# Substitutions at the interface between a nanobody and a PadR family regulator

The starting design is a 116-residue nanobody (VHH) with no reliably predicted position on its target, a PadR family transcriptional regulator from Cytophagales. All structures and effects on binding described here come from computational prediction of the interface, and none is measured.

Target sequence: MNDSSIGSLEETILLIVLVMQEDVYGVSVVEEYEKRTGKTISIPAIHTVLSRLEKKGFVSSQMGGATSERGGRKKRIFEITRTGYKILAELKATRDELWEMAPQFNTI

Starting nanobody sequence: QLQLVESGGGLVQAGGSLRLSCTASGSTDVMGWFRQGPGKEREFVAYINLITGRTYYADSVKGRFTISRDNAKNTLYLQMNSLKSEDTAVYYCAARYVTDKEYTVWGKGTRVTVSS

Structure prediction before any mutation:
Amino acid sequence: MNDSSIGSLEETILLIVLVMQEDVYGVSVVEEYEKRTGKTISIPAIHTVLSRLEKKGFVSSQMGGATSERGGRKKRIFEITRTGYKILAELKATRDELWEMAPQFNTI
Amino acid sequence: QLQLVESGGGLVQAGGSLRLSCTASGSTDVMGWFRQGPGKEREFVAYINLITGRTYYADSVKGRFTISRDNAKNTLYLQMNSLKSEDTAVYYCAARYVTDKEYTVWGKGTRVTVSS
């Protein structure tokens, strides 16, 4: 797959994966998204976005039994890849540069 | 070739503290600690995602053990407090990339013995 572009929702979800301090899985991502953005999103929609991010190489997932109970049910845990971090950093750098070039609002 | 060297194991009384170190010869994405007690299978203890700084702990050590890293020295630490006899094990440092399905690099281990 050669699509290296990232949409607005994908970027938001990838940032959420980056900043979460707890296990990153479908339900927890939905909760964090709603908390941070004030918008609702379905669990299937989050899984669709996470799947696209993984296909693009921006996240990786594994069954996360190592940090849960000895015999409890495992969740698919997502982690940002170095490539995913890099695209976020590049997007941020571009936005920061453009904001630095922007005319001051109150000088008009 | 990434190599991992553990140190800091030893004999300590129950309730005591010990700090393990693991020096990595190169870069990786995730580093962690596993342990294997006498006659038991190796079990997960803790890991840190070196990209995000996020840490994870097994329930049996949560609140007592702290994983941390010195980026300048490429060294992973495990601070073990309130040690119990059940913590007696050989402790292994391990590393993987985020895209790996399992830990791919292992140290030789350092022995921790907790006496009562």

Residues are numbered sequentially along each chain, without an antibody numbering scheme. Substitutions are made in the nanobody, whose binding loops are CDR1, CDR2 and CDR3. Each design is built from and compared with the current lead, the best design up to that point.

## CDR2 and the target surface around Leu18 and Gln21

With T52S in CDR2, predicted affinity increases greatly. The nanobody now takes up a defined position, with Ser52 in marginal contact with target Leu18 and Gln21, where a helix gives way to a loop. Serine keeps threonine's hydroxyl but lacks its branching methyl group. Since its own contacts are so light, the benefit may come from relieving crowding or letting CDR2 adopt a better shape. This design becomes the current lead.

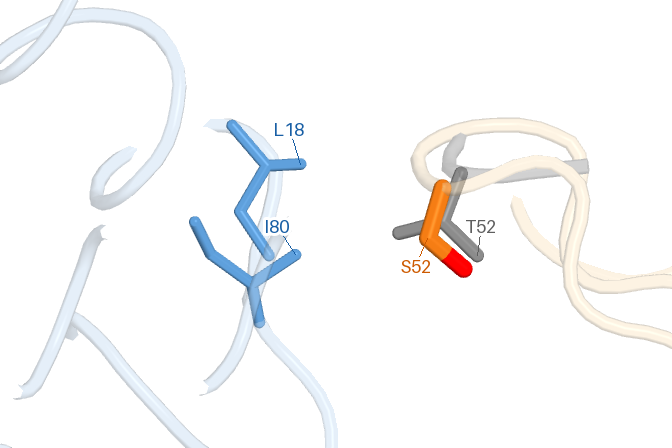
T52S is shown with target Leu18 and Ile80, with the old side chain in gray, the new one in orange and target residues in blue. Dashes in these pictures mark polar contacts in a single prediction; the description keeps to bonds found in a majority of the models.

The R54F design, also altered in CDR2, is predicted to bind worse. Nanobody Arg54 hydrogen-bonds to the backbone of target Val17 and Met20 and rests against Gln21. Phenylalanine lies against target Gln21 and Glu22 but has no polar group to offer the backbone. The added packing apparently does not repay the lost hydrogen bonds, and Arg54 stays.

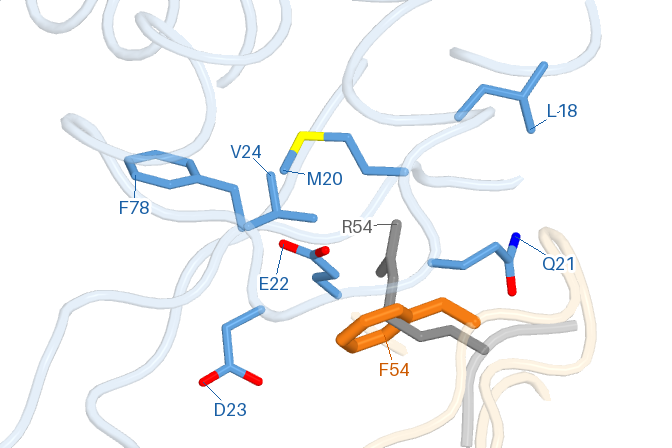
R54F is shown beside target Leu18 and the loop from Met20 to Val24.

## CDR3 at the margins of the interface

T99I, in CDR3, is computed to be unfavorable. Threonine and isoleucine both only graze target Ser60 and Thr81, so the larger, more hydrophobic side chain finds no additional packing. The contacts do not explain the decline, and the substitution is dropped.

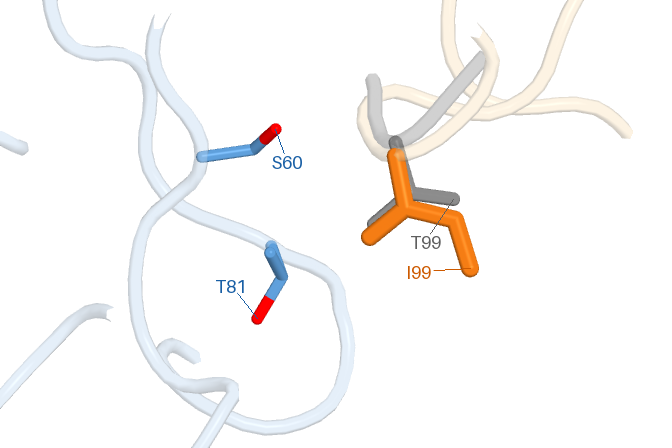
T99I is shown with target Ser60 and Thr81.

Predicted affinity also decreases with Y103L, farther along CDR3. Nanobody Tyr103 brushes target Ala66, whereas leucine makes no persistent contact with the target. So light a contact is an incomplete explanation, and the aromatic ring may also support the nanobody's own loop. Tyr103 is retained.

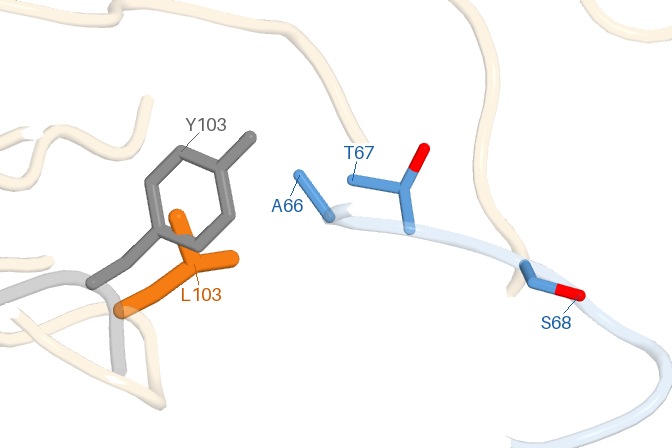
Y103L is shown near target Ala66, Thr67 and Ser68.

## The target strand around Glu79 and its surroundings

A design combining Y47W, S52F and R54N, in and beside CDR2, is expected to be a weaker binder. Nanobody Tyr47 contacts target Ala66 and hydrogen-bonds to Glu79, while Trp47 lies against Ile77 and Glu79 without that bond. Phe52 reaches a hydrophobic patch of target Leu18, Ile80 and Tyr85. Asn54 still touches target Gln21 but lacks arginine's bonds to the backbone.

The nanobody also shifts. Its Asn49 gains a hydrogen bond to target Glu79, its Thr55 pairs backbone to backbone with Gln21, and its Tyr56 meets Gly64. In exchange, its Thr28 loses a backbone hydrogen bond to target Arg82, and its Ile51 loses packing against Ile80 and Thr81. The losses seem to outweigh the gains, although no single substitution can be blamed. None is carried forward.

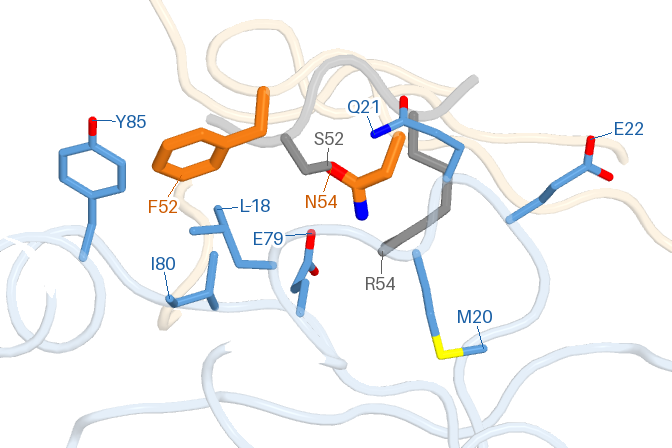
R54N and S52F are shown among target residues including Leu18, Gln21, Ile80 and Tyr85.

Together, T28V in CDR1, Y47L at the edge of CDR2 and D100S in CDR3 are computed to be strongly unfavorable. In the current lead, the Thr28 backbone bonds to target Arg82, Tyr47 bonds to target Glu79, and Asp100 lightly touches target Gln62. The variant has no dependable placement, so its contacts cannot be read. Leucine cannot reproduce the tyrosine's hydrogen bond, which is one plausible cause among three simultaneous changes. The current lead stands.

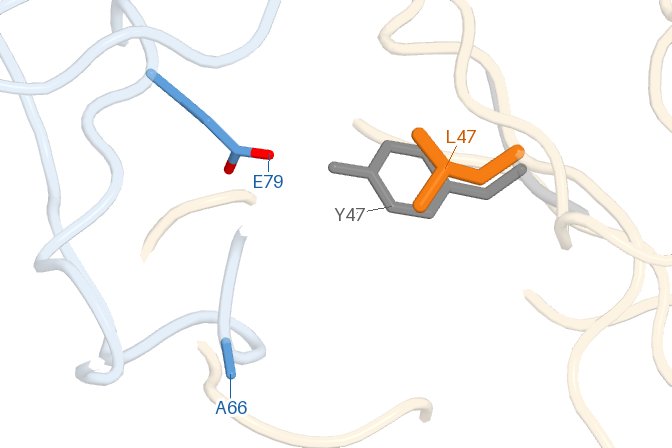
Y47L is shown with target Ala66 and Glu79.

Predicted affinity decreases sharply when S52F is combined with V98N and Y103T in CDR3. Nanobody Val98 had made a backbone hydrogen bond to target Ser60 and rested against Glu79 and Thr81, while Ser52 and Tyr103 made only glancing contacts. After the changes, no well-defined complex emerges. Polar asparagine may replace valine's compact hydrocarbon surface poorly, and phenylalanine may crowd CDR2, but these effects cannot be separated. All three are discarded.

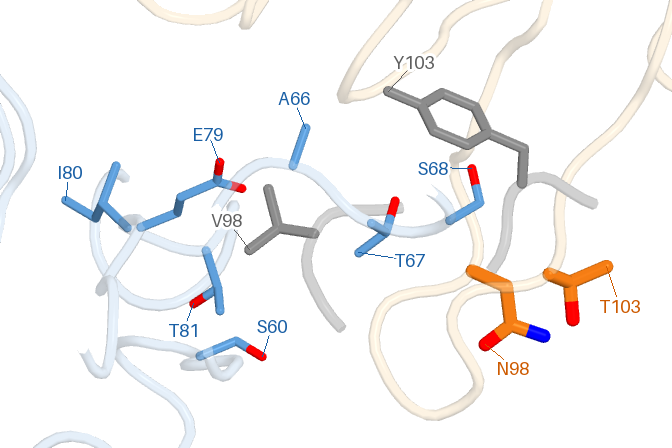
V98N and Y103T are superimposed on the current lead's pose, near target Ser60, Ala66, Glu79 and Thr81.

The CDR2 combination N49E, S52Y and Y56N is predicted to bind much worse. The original residues make only slight contacts: Asn49 with target Glu79, Ser52 with Leu18 and Gln21, and Tyr56 with Glu22 and Asp23. Even so, the variant loses its defined position. Glutamate at 49 would bring a negative charge near target Glu79, and tyrosine at 52 adds considerable bulk. Either could contribute, and the design is set aside.

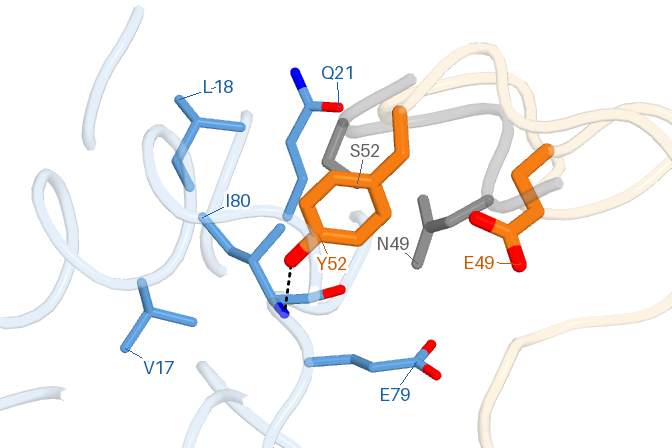
S52Y and N49E are shown with target Val17, Leu18, Gln21, Glu79 and Ile80.

I51T alone, in CDR2, causes a large decrease in predicted affinity. Nanobody Ile51 nestles against target Ile80, Thr81, Arg82 and Tyr85, where a strand leads into a helix. With the shorter, more polar threonine, the nanobody can no longer be placed reliably. Both side chains are beta-branched, which suggests that isoleucine's size and hydrophobicity make it an anchor. Ile51 is kept.

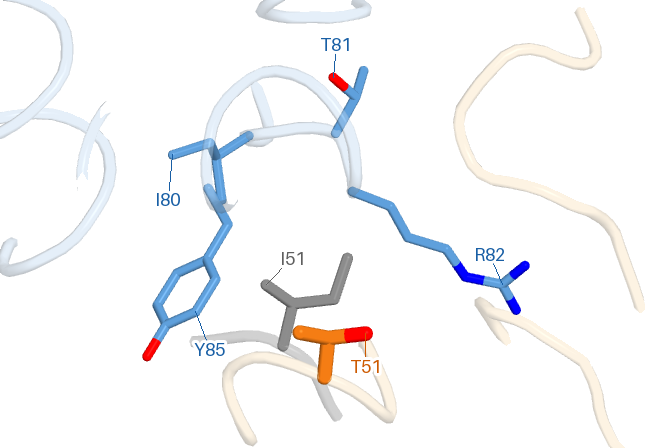
I51T is shown against target Ile80, Thr81, Arg82 and Tyr85.

## CDR2 along the target's Val17 to Asp23 segment, with flanking contacts

The design carrying V30A, R54F and K101I, one in each CDR, is expected to be a far weaker binder. Nanobody Val30 and Lys101 had only skimmed target Glu79 and Gln62, respectively, while Arg54 bonded to the target backbone. No clear binding arrangement remains. R54F is unfavorable alone but still gives a defined complex, so one or both of its partners probably add to the damage. The current lead is unchanged.

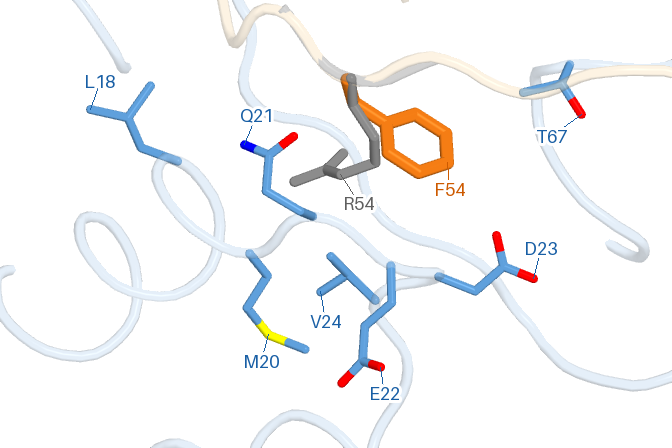
R54F is shown with target Leu18, Met20 through Val24, and Thr67.

With R54T, the nanobody is predicted to bind better. Thr54 gives up the hydrogen bond to target Val17, keeps the one to the Met20 backbone, and lies against both Gln21 and Glu22. The nanobody repositions, bringing its Tyr47 against target Glu79 and its Ser52 against Leu18, while its Thr55 forms a backbone-to-backbone hydrogen bond with Gln21. A short side chain that can still hydrogen-bond plausibly lets CDR2 settle closer to the target. This design becomes the current lead.

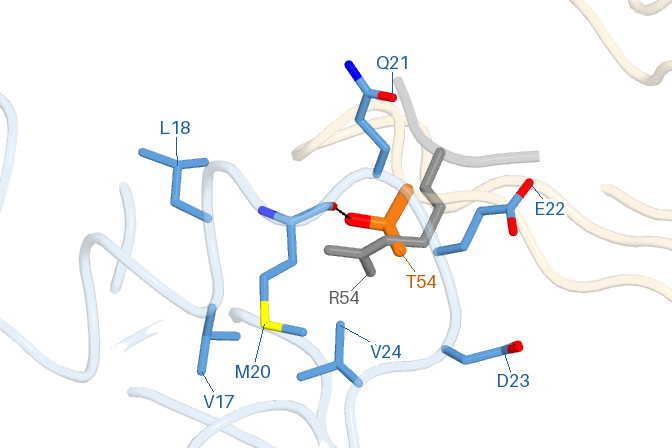
R54T is shown beside target Val17, Leu18 and Met20 through Val24.

Adding N49S and T55R in CDR2 with K101A in CDR3 is computed to be favorable. Asn49 had grazed target Glu79 and Ile80, whereas Ser49 has no lasting contact. Arg55 keeps the backbone pairing with target Gln21 but loses threonine's second bond to that residue and its backbone pairing with Asp23. Lys101 had brushed target Ser61 and Gln62, and Ala101 brushes only Gln62. These diminished contacts do not explain the gain, and no one substitution can be credited. All three enter the current lead.

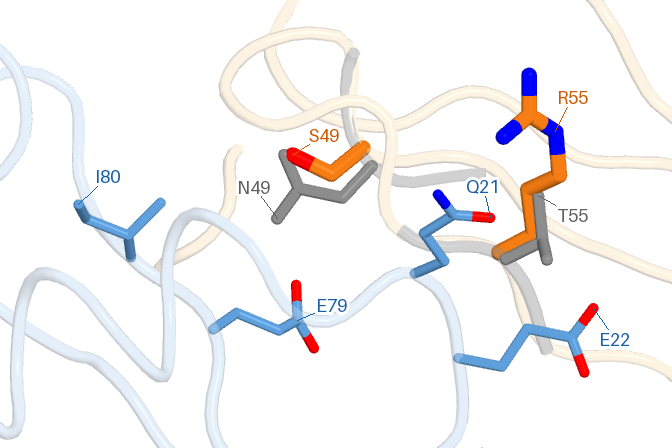
T55R and N49S are shown with target Gln21, Glu22, Glu79 and Ile80.

S52Y on its own makes predicted affinity decrease steeply. Nanobody Ser52 sits against target Leu18, and with tyrosine there the complex has no reliable geometry. Together with serine's advantage over threonine, this suggests that space at the position is limited. Phenylalanine finds room in one earlier design, but only with other substitutions, a shifted nanobody and weaker predicted binding. Ser52 stays.

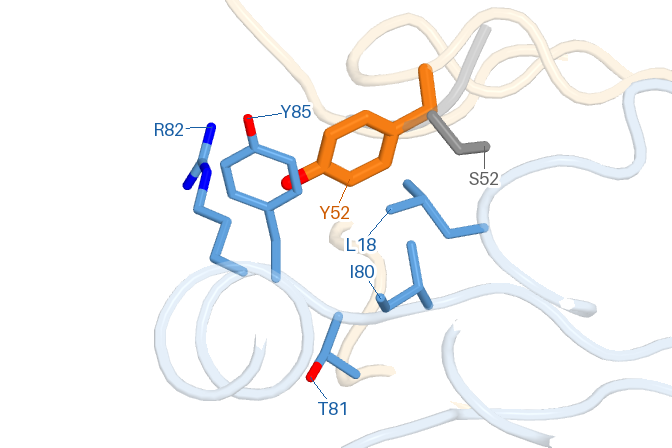
S52Y is shown with target Leu18, Ile80, Thr81, Arg82 and Tyr85.

The reversion T54R is predicted to bind worse. Arginine regains the hydrogen bond to the target Val17 backbone but gives up packing against Glu22, and the nanobody moves. Its Val98 gains contact with target Ser60, but its Tyr47 loses packing against Glu79, its Arg55 loses the backbone bond to Gln21, and its Lys62 loses a salt bridge to Asp23. The long side chain thus seems to win a local bond at the expense of the wider fit. Thr54 is retained.

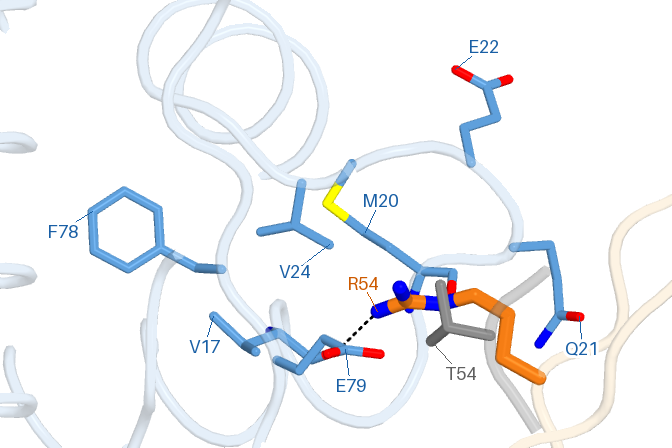
T54R is shown among target residues including Val17, Met20, Gln21 and Glu22.

T54V is computed to be highly unfavorable. Valine preserves the packing against target Gln21 and Glu22, but the hydrogen bond to the Met20 backbone disappears, as does the packing of nanobody Ser52 against target Leu18. Valine has nearly the shape of threonine, with a methyl in place of the hydroxyl, so the comparison points to that hydroxyl's bond as the important feature. The substitution is not adopted.

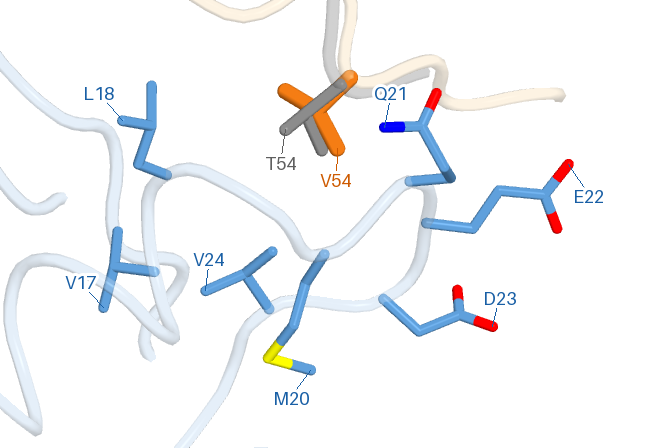
T54V is shown next to target Val17, Leu18 and the loop from Met20 to Val24.

A design with D29R and V30R in CDR1 and T54H in CDR2 is expected to be a much weaker binder. In the current lead, Asp29 forms a salt bridge with target Arg82, Val30 lightly touches Glu79, and Thr54 bonds to Met20. The variant has no settled position on the target. Reversing the charge at 29 could turn attraction into repulsion, and histidine may not reproduce threonine's bonding geometry, but neither effect is isolated. None of the three is kept.

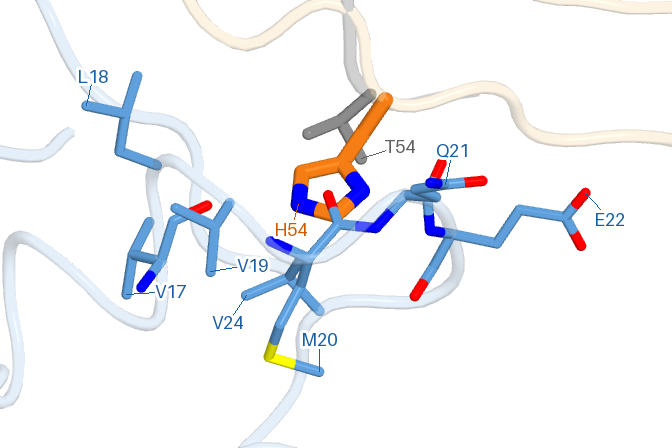
T54H is superimposed on the current lead's pose, beside target Val17 through Glu22 and Val24.

## The interface as a whole

The best design overall carries N49S, T52S, R54T, T55R and K101A. It is predicted to bind far better than the starting design, and its interface is modelled with moderate confidence.

Final nanobody sequence: QLQLVESGGGLVQAGGSLRLSCTASGSTDVMGWFRQGPGKEREFVAYISLISGTRYYADSVKGRFTISRDNAKNTLYLQMNSLKSEDTAVYYCAARYVTDAEYTVWGKGTRVTVSS

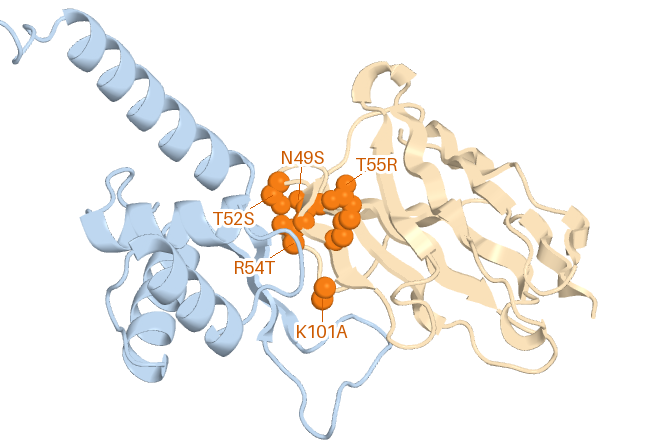
The final complex is shown with the target in pale blue, the nanobody in pale orange and the side chains that differ from the start as orange spheres.

The predictions favor a binder that combines a hydrophobic anchor with small polar side chains in CDR2. Position 51 suits isoleucine, set against target Ile80, Thr81, Arg82 and Tyr85. Position 52 does best with serine beside target Leu18. Position 54 does best with threonine, apparently because it bonds to the target Met20 backbone while staying short enough for the neighboring backbone at 55 to pair with Gln21. Ser49, Arg55 and Ala101 are supported only as a group.

Around this core, the modelled interface matches charges, pairing nanobody Asp29 with target Arg82, Lys62 with Asp23, and Arg96 with Glu79. Nanobody Phe34, Tyr47, Tyr56 and Tyr57 supply aromatic packing, and the backbones of Thr28 and Val98 bond to target Arg82 and Ser60, respectively. None of these positions is varied alone, so their individual importance is less certain.

The predictions disfavor shrinking the anchor at 51 to a polar residue, enlarging position 52, and giving position 54 either a long side chain or one that cannot hydrogen-bond. They also disfavor replacing Thr99 with isoleucine or Tyr103 with leucine, so even a residue that makes little contact with this target is not necessarily free to change.